How does a small helical protein hold on to a surface that mixes carboxylates, which are costly to take out of water, with nonpolar side chains that favor burial? That is the problem posed by this site on a (2Fe-2S) ferredoxin from Pseudomonadota. All structures and effects described here are predictions, and none rests on a measurement.

The target sequence is: MVVETTINPDGTDTMPHITFIDFEGTQRTVDANVGDTLMEAATSNDIPGIDADCGGACACATCHVYIDSNWQDEVGAAEDLETEMLEVAEEVKSNSRLSCQVVVTDSMDGLVVTTPESQY

The starting minibinder is: GPEREIRREIREWRERMLRVFRLMLEKGSAEPPIRKYGSEKGFYRELYKMNFRIFRHKIRKKFGVDIELQ

This is the structural model for those sequences.
Amino acid sequence: MVVETTINPDGTDTMPHITFIDFEGTQRTVDANVGDTLMEAATSNDIPGIDADCGGACACATCHVYIDSNWQDEVGAAEDLETEMLEVAEEVKSNSRLSCQVVVTDSMDGLVVTTPESQY
Amino acid sequence: GPEREIRREIREWRERMLRVFRLMLEKGSAEPPIRKYGSEKGFYRELYKMNFRIFRHKIRKKFGVDIELQ
């Protein structure tokens, strides 16, 4: 017997709103699930500019994004594996992250992220 | 000349791919892709190929040269 509750008993009433800005400046805001990666939030909502060739295994650099300067402290820095993989990415900047390595948290409501012109 | 610089870039890129692979093995994060590609060797080959596409583009932009996998 399986009784499934689809209710969110932890009191998480809202999903973080995350805005993706493409290289032409077009803004797209999505509702993300806490615990998903930023890459998953983008791809499940058809955000352009993230190829994600490896599906988020940190085995490619095609989920590259730029974290808005106001959000860098909250998002945090890349670790050793991601740092190595970022050196492969196109047009790496000091605010570069691989979006598959950023886990969405409650504190990220209002997060702003820019996608590069191309992942290639 | 630029050929010497390109060879250095290739060597450094290859060493980085190996470092990434070894880090994934150490962290245990290589297990899912190893299963997907059938072996460590199979996964490393796919890691290499996926990231070569980006590297090829960077070499083309920087030096005006297309490089190929052998």

The site comprises an acidic helical stretch from D80 to V88, the loop residues A89 to E91 just after it, a cysteine-rich loop from D53 to T62, and the tail ending in Y120. The binder's first helix lies against the helical stretch, while its third reaches across to the loops and tail. Each round makes one or more swaps in the parent, the best design so far.

In round 1, the R19→I/R53→E/K58→G variant is predicted to engage the target less strongly than the parent does. In the parent, R19 forms a salt bridge with target E84, R53 rests on target Y120, and K58 hydrogen-bonds to the backbone of target E87, V88 and A89. The variant has no reliable pose, so its contacts are unknown. Removing three positive charges and adding a negative one probably suits this acidic surface poorly, though no single swap can be blamed.

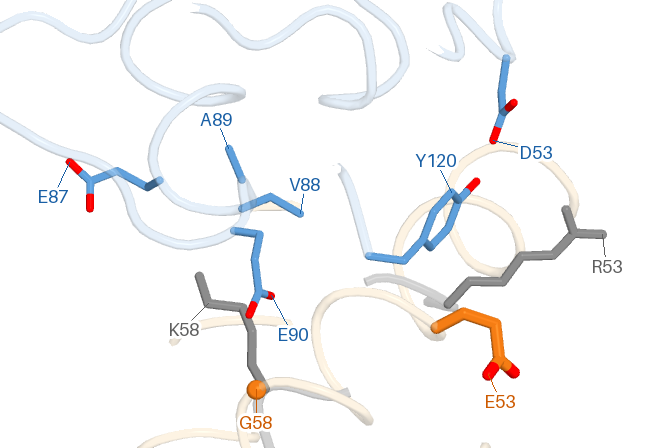
K58→G and R53→E near target D53, E87 to E90 and Y120, with old side chains gray, new ones orange and target residues blue. Here and below, any dashes link polar atoms that lie close in one sampled model; the text follows the consensus of the predictions, so the two can differ.

For round 2, the model suggests that I10→R leaves affinity higher than before. Neither residue makes steady contact at this first-helix position, and binder M50 loses its contact with target D53, so the contacts do not explain the gain. A long-range attraction to the acidic target is one possibility. R10 is carried forward.

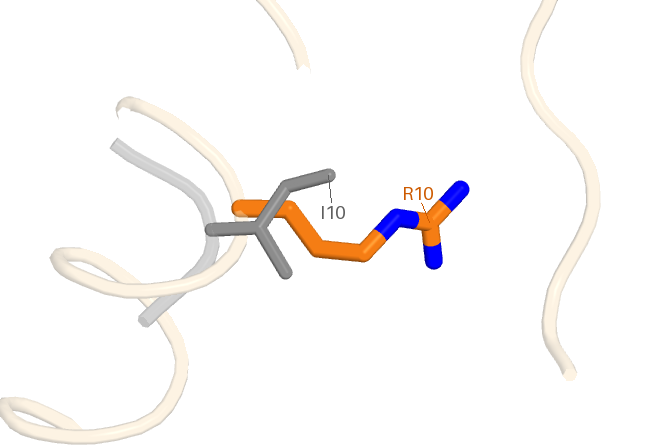
I10→R, with no target residue close enough to be drawn.

The computed verdict on K27→Y, in round 3, is strongly detrimental. The parent's lysine, on the first helix, lies against target L81, and the variant cannot be placed with confidence. Lysine offers a flexible hydrocarbon stem with a charged tip, which may suit a leucine flanked by acids better than a rigid ring does. The parent stays.

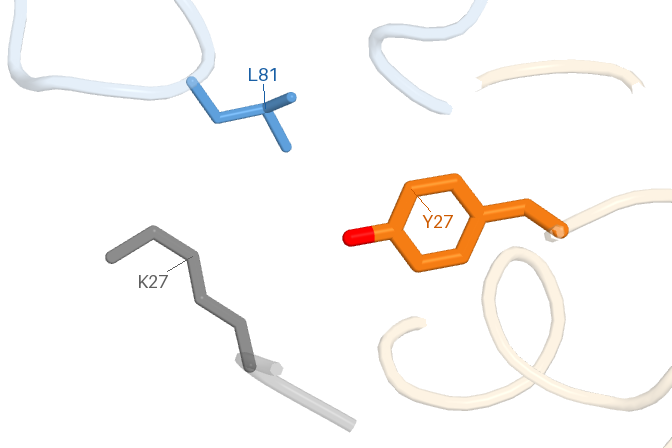
K27→Y beside target L81, with the variant laid onto the earlier design's pose.

Judged against the parent, round 4's R19→Y/R53→H/H57→Y confers greatly diminished predicted binding. It removes the R19 salt bridge to target E84 and alters binder R53 and H57, both of which lean on target Y120. No trustworthy pose emerges. Lost charge or awkward ring packing could be responsible, and this combination cannot separate them.

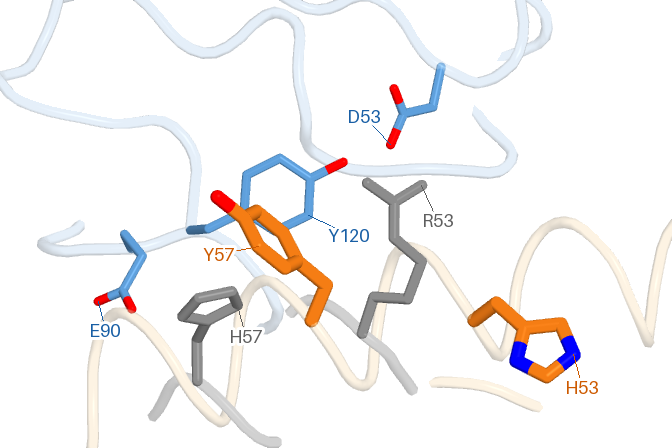
H57→Y and R53→H near target D53, E90 and Y120, with the variant laid onto the earlier design's pose.

The M17→L variant of round 5 is expected to bind less strongly than the parent. M17, on the first helix, only grazes target V88, and the variant's placement is uncertain. So faint a contact explains little, although a branched leucine may fit less easily where a pliable methionine sat.

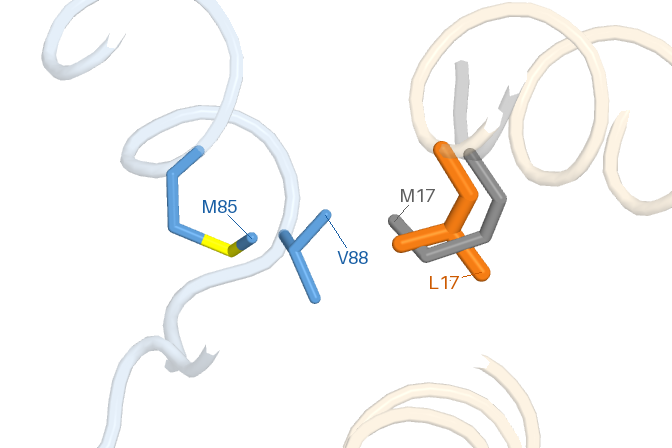
M17→L near target M85 and V88.

In round 6, L23→R leaves modelled affinity lower than before. The parent's leucine, also on the first helix, packs against target D80 and L81, while the variant yields no dependable pose. An arginine near an aspartate looks attractive, but the nonpolar contact with L81 is probably worth more here. L23 remains.

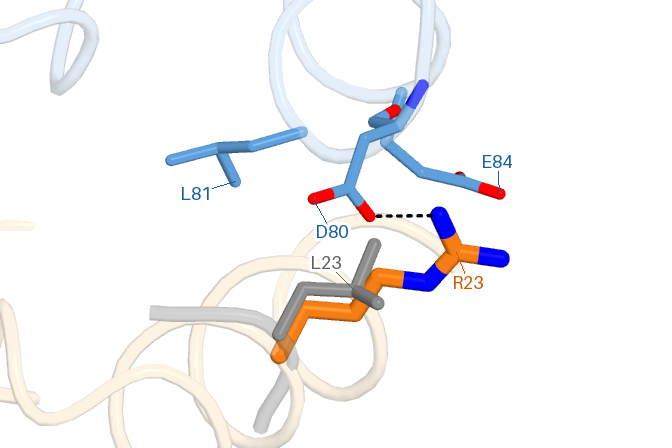
L23→R near target D80, L81 and E84.

Round 7 makes the swap V20→I, and the predicted effect is strongly beneficial. Both residues reach from the first helix to target L81, E84 and M85, so the partners are unchanged. Isoleucine keeps valine's branch at the beta carbon and adds one carbon, which plausibly fills the same space more snugly. This variant becomes the parent.

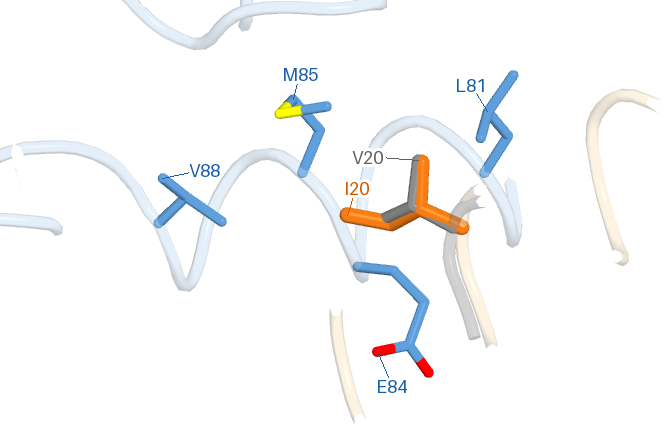
V20→I among target L81, E84, M85 and V88.

Compared with that parent, P32→E in round 8 confers much weaker predicted binding. P32 sits in the binder's second helix without any steady target contact, and the variant has no settled pose. The contacts offer no explanation, and the swap is set aside.

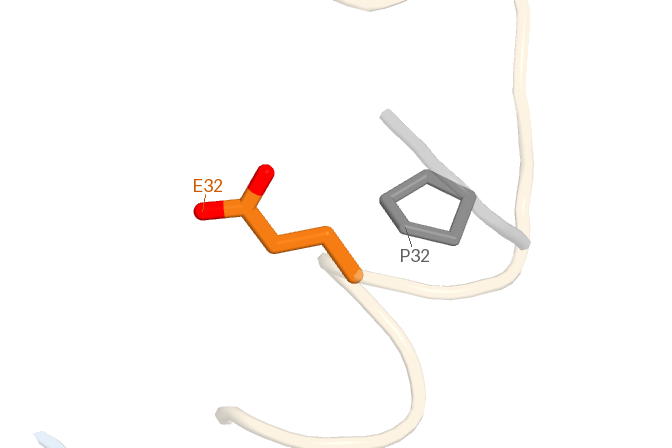
P32→E laid onto the earlier design's pose, with no target residue close enough to be drawn.

In round 9, the Y48→I variant is predicted to engage the target about as strongly as the parent does. Although position 48 lies on the third helix, neither side chain touches the target consistently, which fits the indifferent result. The parent keeps its tyrosine.

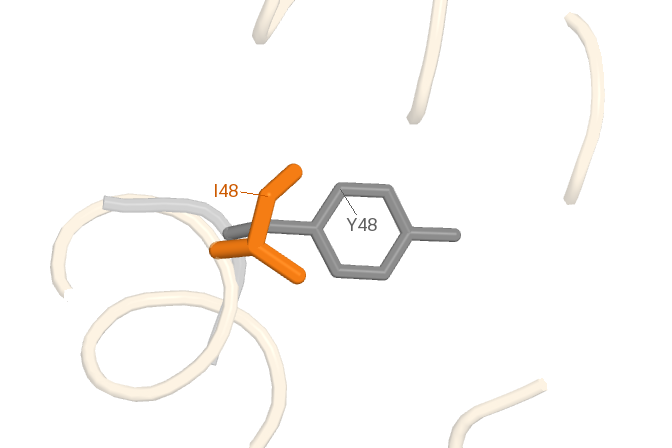
Y48→I, with no target residue near enough to appear.

The model suggests that W13→F, in round 10, raises affinity. The tryptophan on the first helix merely brushes target V88, whereas phenylalanine packs against it. The smaller ring can apparently settle closer to the valine, a reminder that more bulk need not mean more contact. F13 is carried forward.

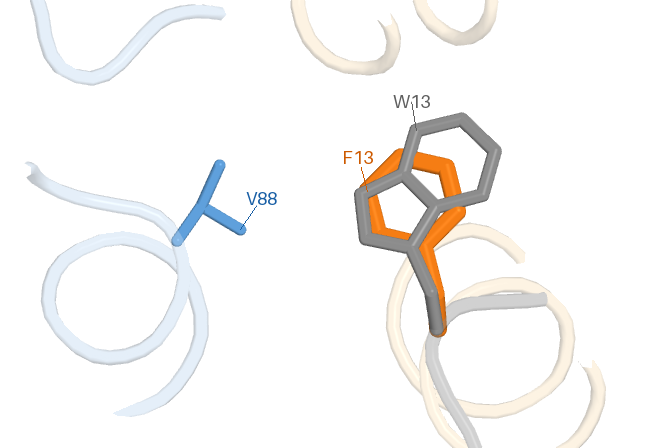
W13→F beside target V88.

For R16→N/K27→H/K58→F in round 11, the computed verdict is severely detrimental. In this parent, R16 pairs with target E84 and lies along E87, K27 pairs with target D80 and touches L81, and K58 bonds to the target backbone from E87 to A89. The variant cannot be positioned reliably. Giving up three basic anchors is a likely cause, though their individual shares are unknown.

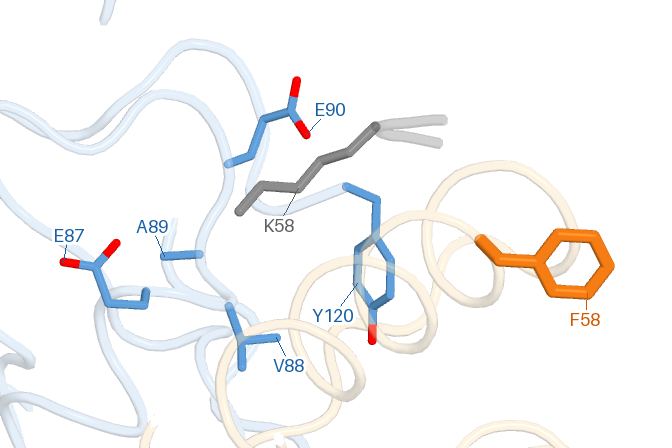
K58→F near target E87 to E90 and Y120, with the variant laid onto the earlier design's pose.

Judged against the parent, round 12's P32→E/P33→F/I54→V confers improved predicted binding. E32, like the proline before it, has no steady contact. Next to it on the second helix, F33 packs on target A57 and A59, which P33 did not do. On the third helix, V54 keeps isoleucine's contacts with target V88 and Y120 and trades target A61 for A89. Binder M50 also regains target D53, and binder K58 now packs on target A89.

A ring covering two small alanines is an appealing explanation, but none of the three swaps can claim the credit. P32→E was very unfavorable alone, so its effect either depends on context or is outweighed here. All three enter the parent.

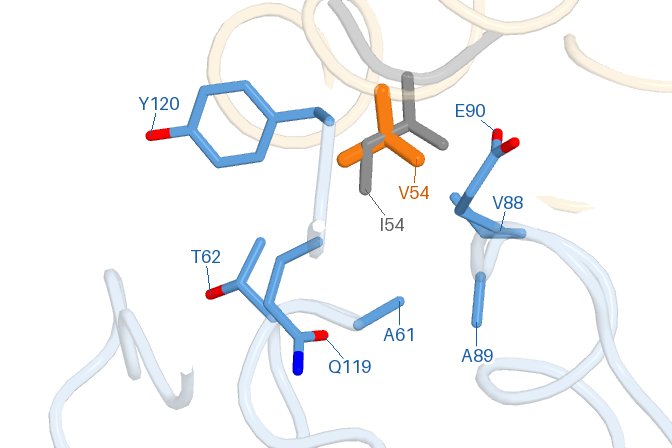
I54→V amid target A61, T62, V88, A89, E90, Q119 and Y120.

In round 13, the V54→R variant is expected to bind far less strongly than the parent. The arginine gains a salt bridge to target E90 and hydrogen bonds to the backbone of target V88 and Q119. However, it gives up valine's contact with target Y120, and binder M50 loses target D53, A59 and C60. The long side chain seems to pry the third helix away from the cysteine-rich loop, costing more than its new bonds repay. V54 stays.

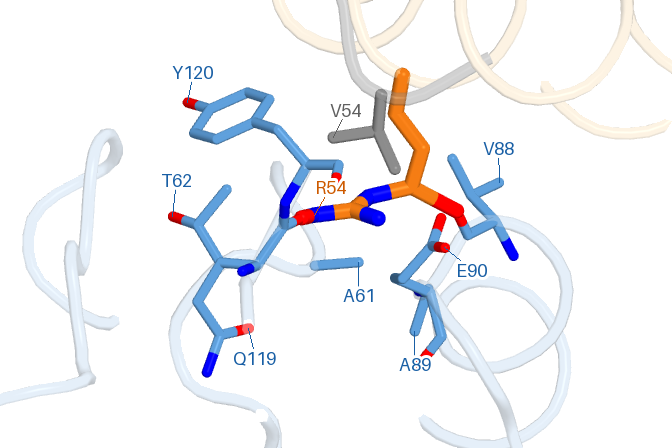
V54→R amid target A61, T62, V88, A89, E90, Q119 and Y120.

The model suggests that R16→Y, in round 14, leaves affinity far lower than before. Tyrosine still lies against target E87 but loses both the packing and the salt bridge that arginine makes with target E84. Because this swap comes alone, it is good evidence that the pairing with E84 matters, and it agrees with round 11, where R16 was also replaced.

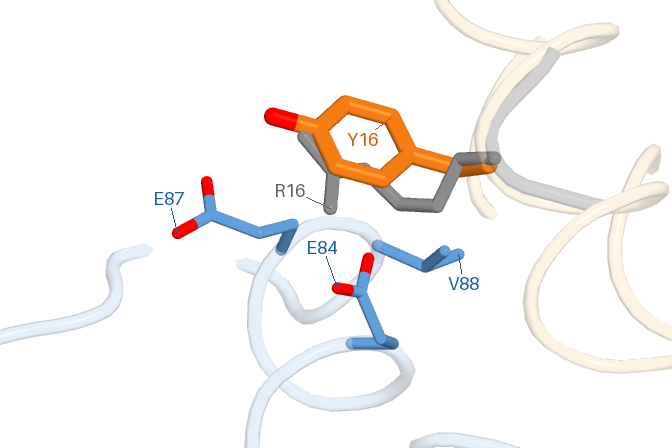
R16→Y near target E84, E87 and V88.

The predicted effect of M24→Y in round 15 is heavily detrimental. Methionine spans target A59 and L81 from the first helix. Tyrosine retains L81 and hydrogen-bonds to the backbone of target A57, C58 and A59, yet binder K27 loses target L81 and binder M50 loses target D53 and C60. As in round 13, a bulky residue appears to gain polar bonds by disturbing its neighbors' packing.

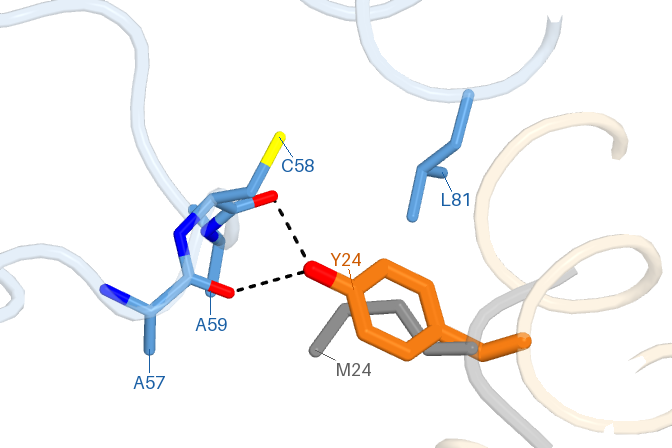
M24→Y near target A57, C58, A59 and L81.

Relative to the parent, I20→L in round 16 confers sharply reduced predicted binding. Leucine keeps target E84 and M85 but loses L81. Binder L23 picks up target E84, while binder F13 loses target V88 and binder N51 loses target M85. Leucine and isoleucine are isomers, so shape is the likely issue: moving the branch one carbon outward seems to shift the fit across the interface. I20 is retained.

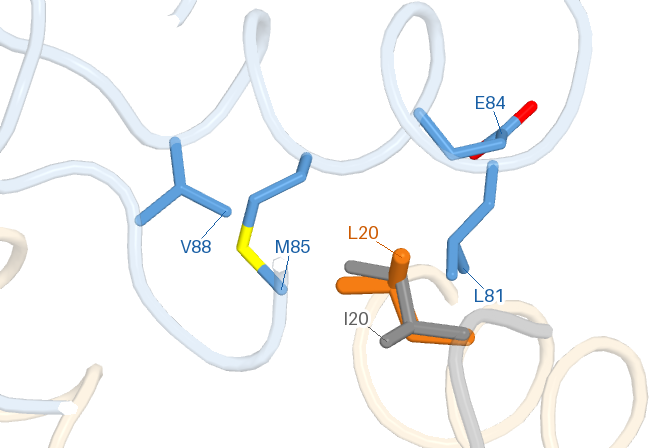
I20→L among target L81, E84, M85 and V88.

In round 17, the R53→L/K58→Y/K61→Y variant is predicted to engage the target much less strongly than the parent does. Binder R53, which in this parent forms a salt bridge with target D53, gives way to a leucine resting on target Y120. Neither tyrosine makes steady contact, so K58's backbone hydrogen bonds and K61's salt bridges to target E90 and E91 disappear. Together the swaps strip the third helix of much of its polar grip, which probably explains the drop.

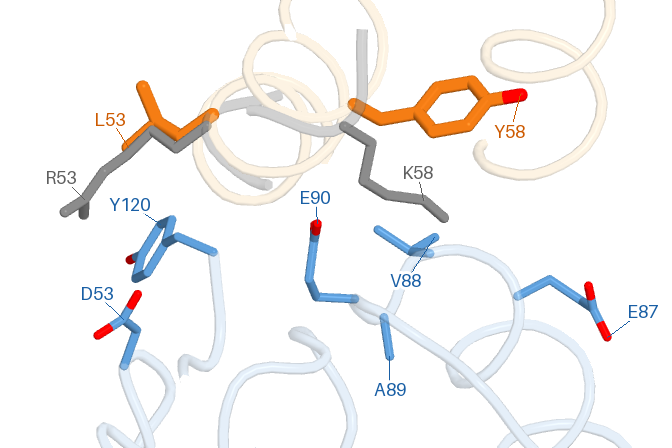
K58→Y and R53→L near target D53, E87 to E90 and Y120.

In round 18, F13→R/V54→A/K61→A leaves modelled affinity far below the parent's. The swaps replace the ring on target V88, shorten the valine that touches target V88, A89 and Y120, and remove the lysine paired with target E90 and E91. The variant has no credible pose, and any of these losses might contribute.

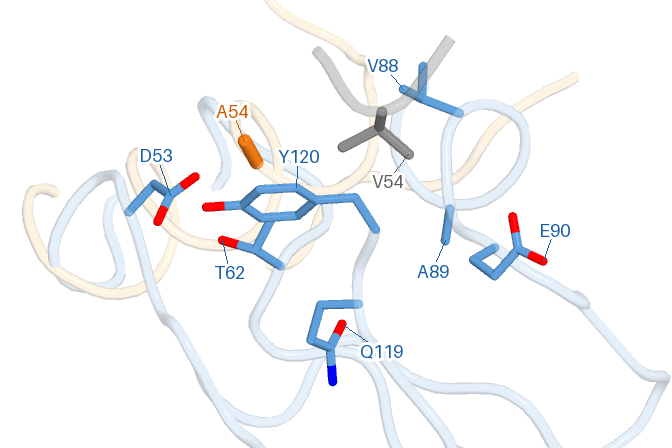
V54→A near target D53, T62, V88 to E90, Q119 and Y120, with the variant laid onto the earlier design's pose.

The best design overall is the one from round 12, carrying I10→R/W13→F/V20→I/P32→E/P33→F/I54→V. It is predicted to bind far better than the start, with a confidently modelled interface.

Its sequence is: GPEREIRRERREFRERMLRIFRLMLEKGSAEEFIRKYGSEKGFYRELYKMNFRVFRHKIRKKFGVDIELQ

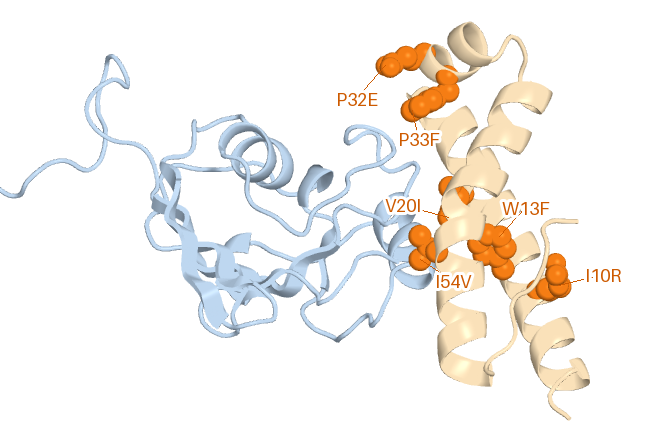
The whole final complex, with the target pale blue, the binder pale orange and side chains that differ from the start as orange spheres.

For this target, the predictions favor a closely fitted nonpolar center. On the binder's first helix, that means isoleucine at 20 against target L81 and M85, phenylalanine at 13 on target V88, and leucine at 23 and methionine at 24 around target L81. On the third helix, it means a compact branched residue at 54, near target V88 and Y120. Binder F33, L47 and M50 cover the cysteine-rich loop and binder N51 bonds to its backbone, though none of these is tested alone.

Around that center, the predictions favor long, basic side chains. Binder R16 and R19 meet target E84, K27 lies over target L81, R53 meets target D53, K58 bonds to the target backbone from E87 to A89, and K61 meets target E90 and E91. R16 and K27 have support from single swaps, the others only from combinations. The changes to avoid are trading these residues for aromatic rings, putting arginine at binder position 23 or 54, and accepting a new hydrogen bond or salt bridge at the cost of the surrounding packing.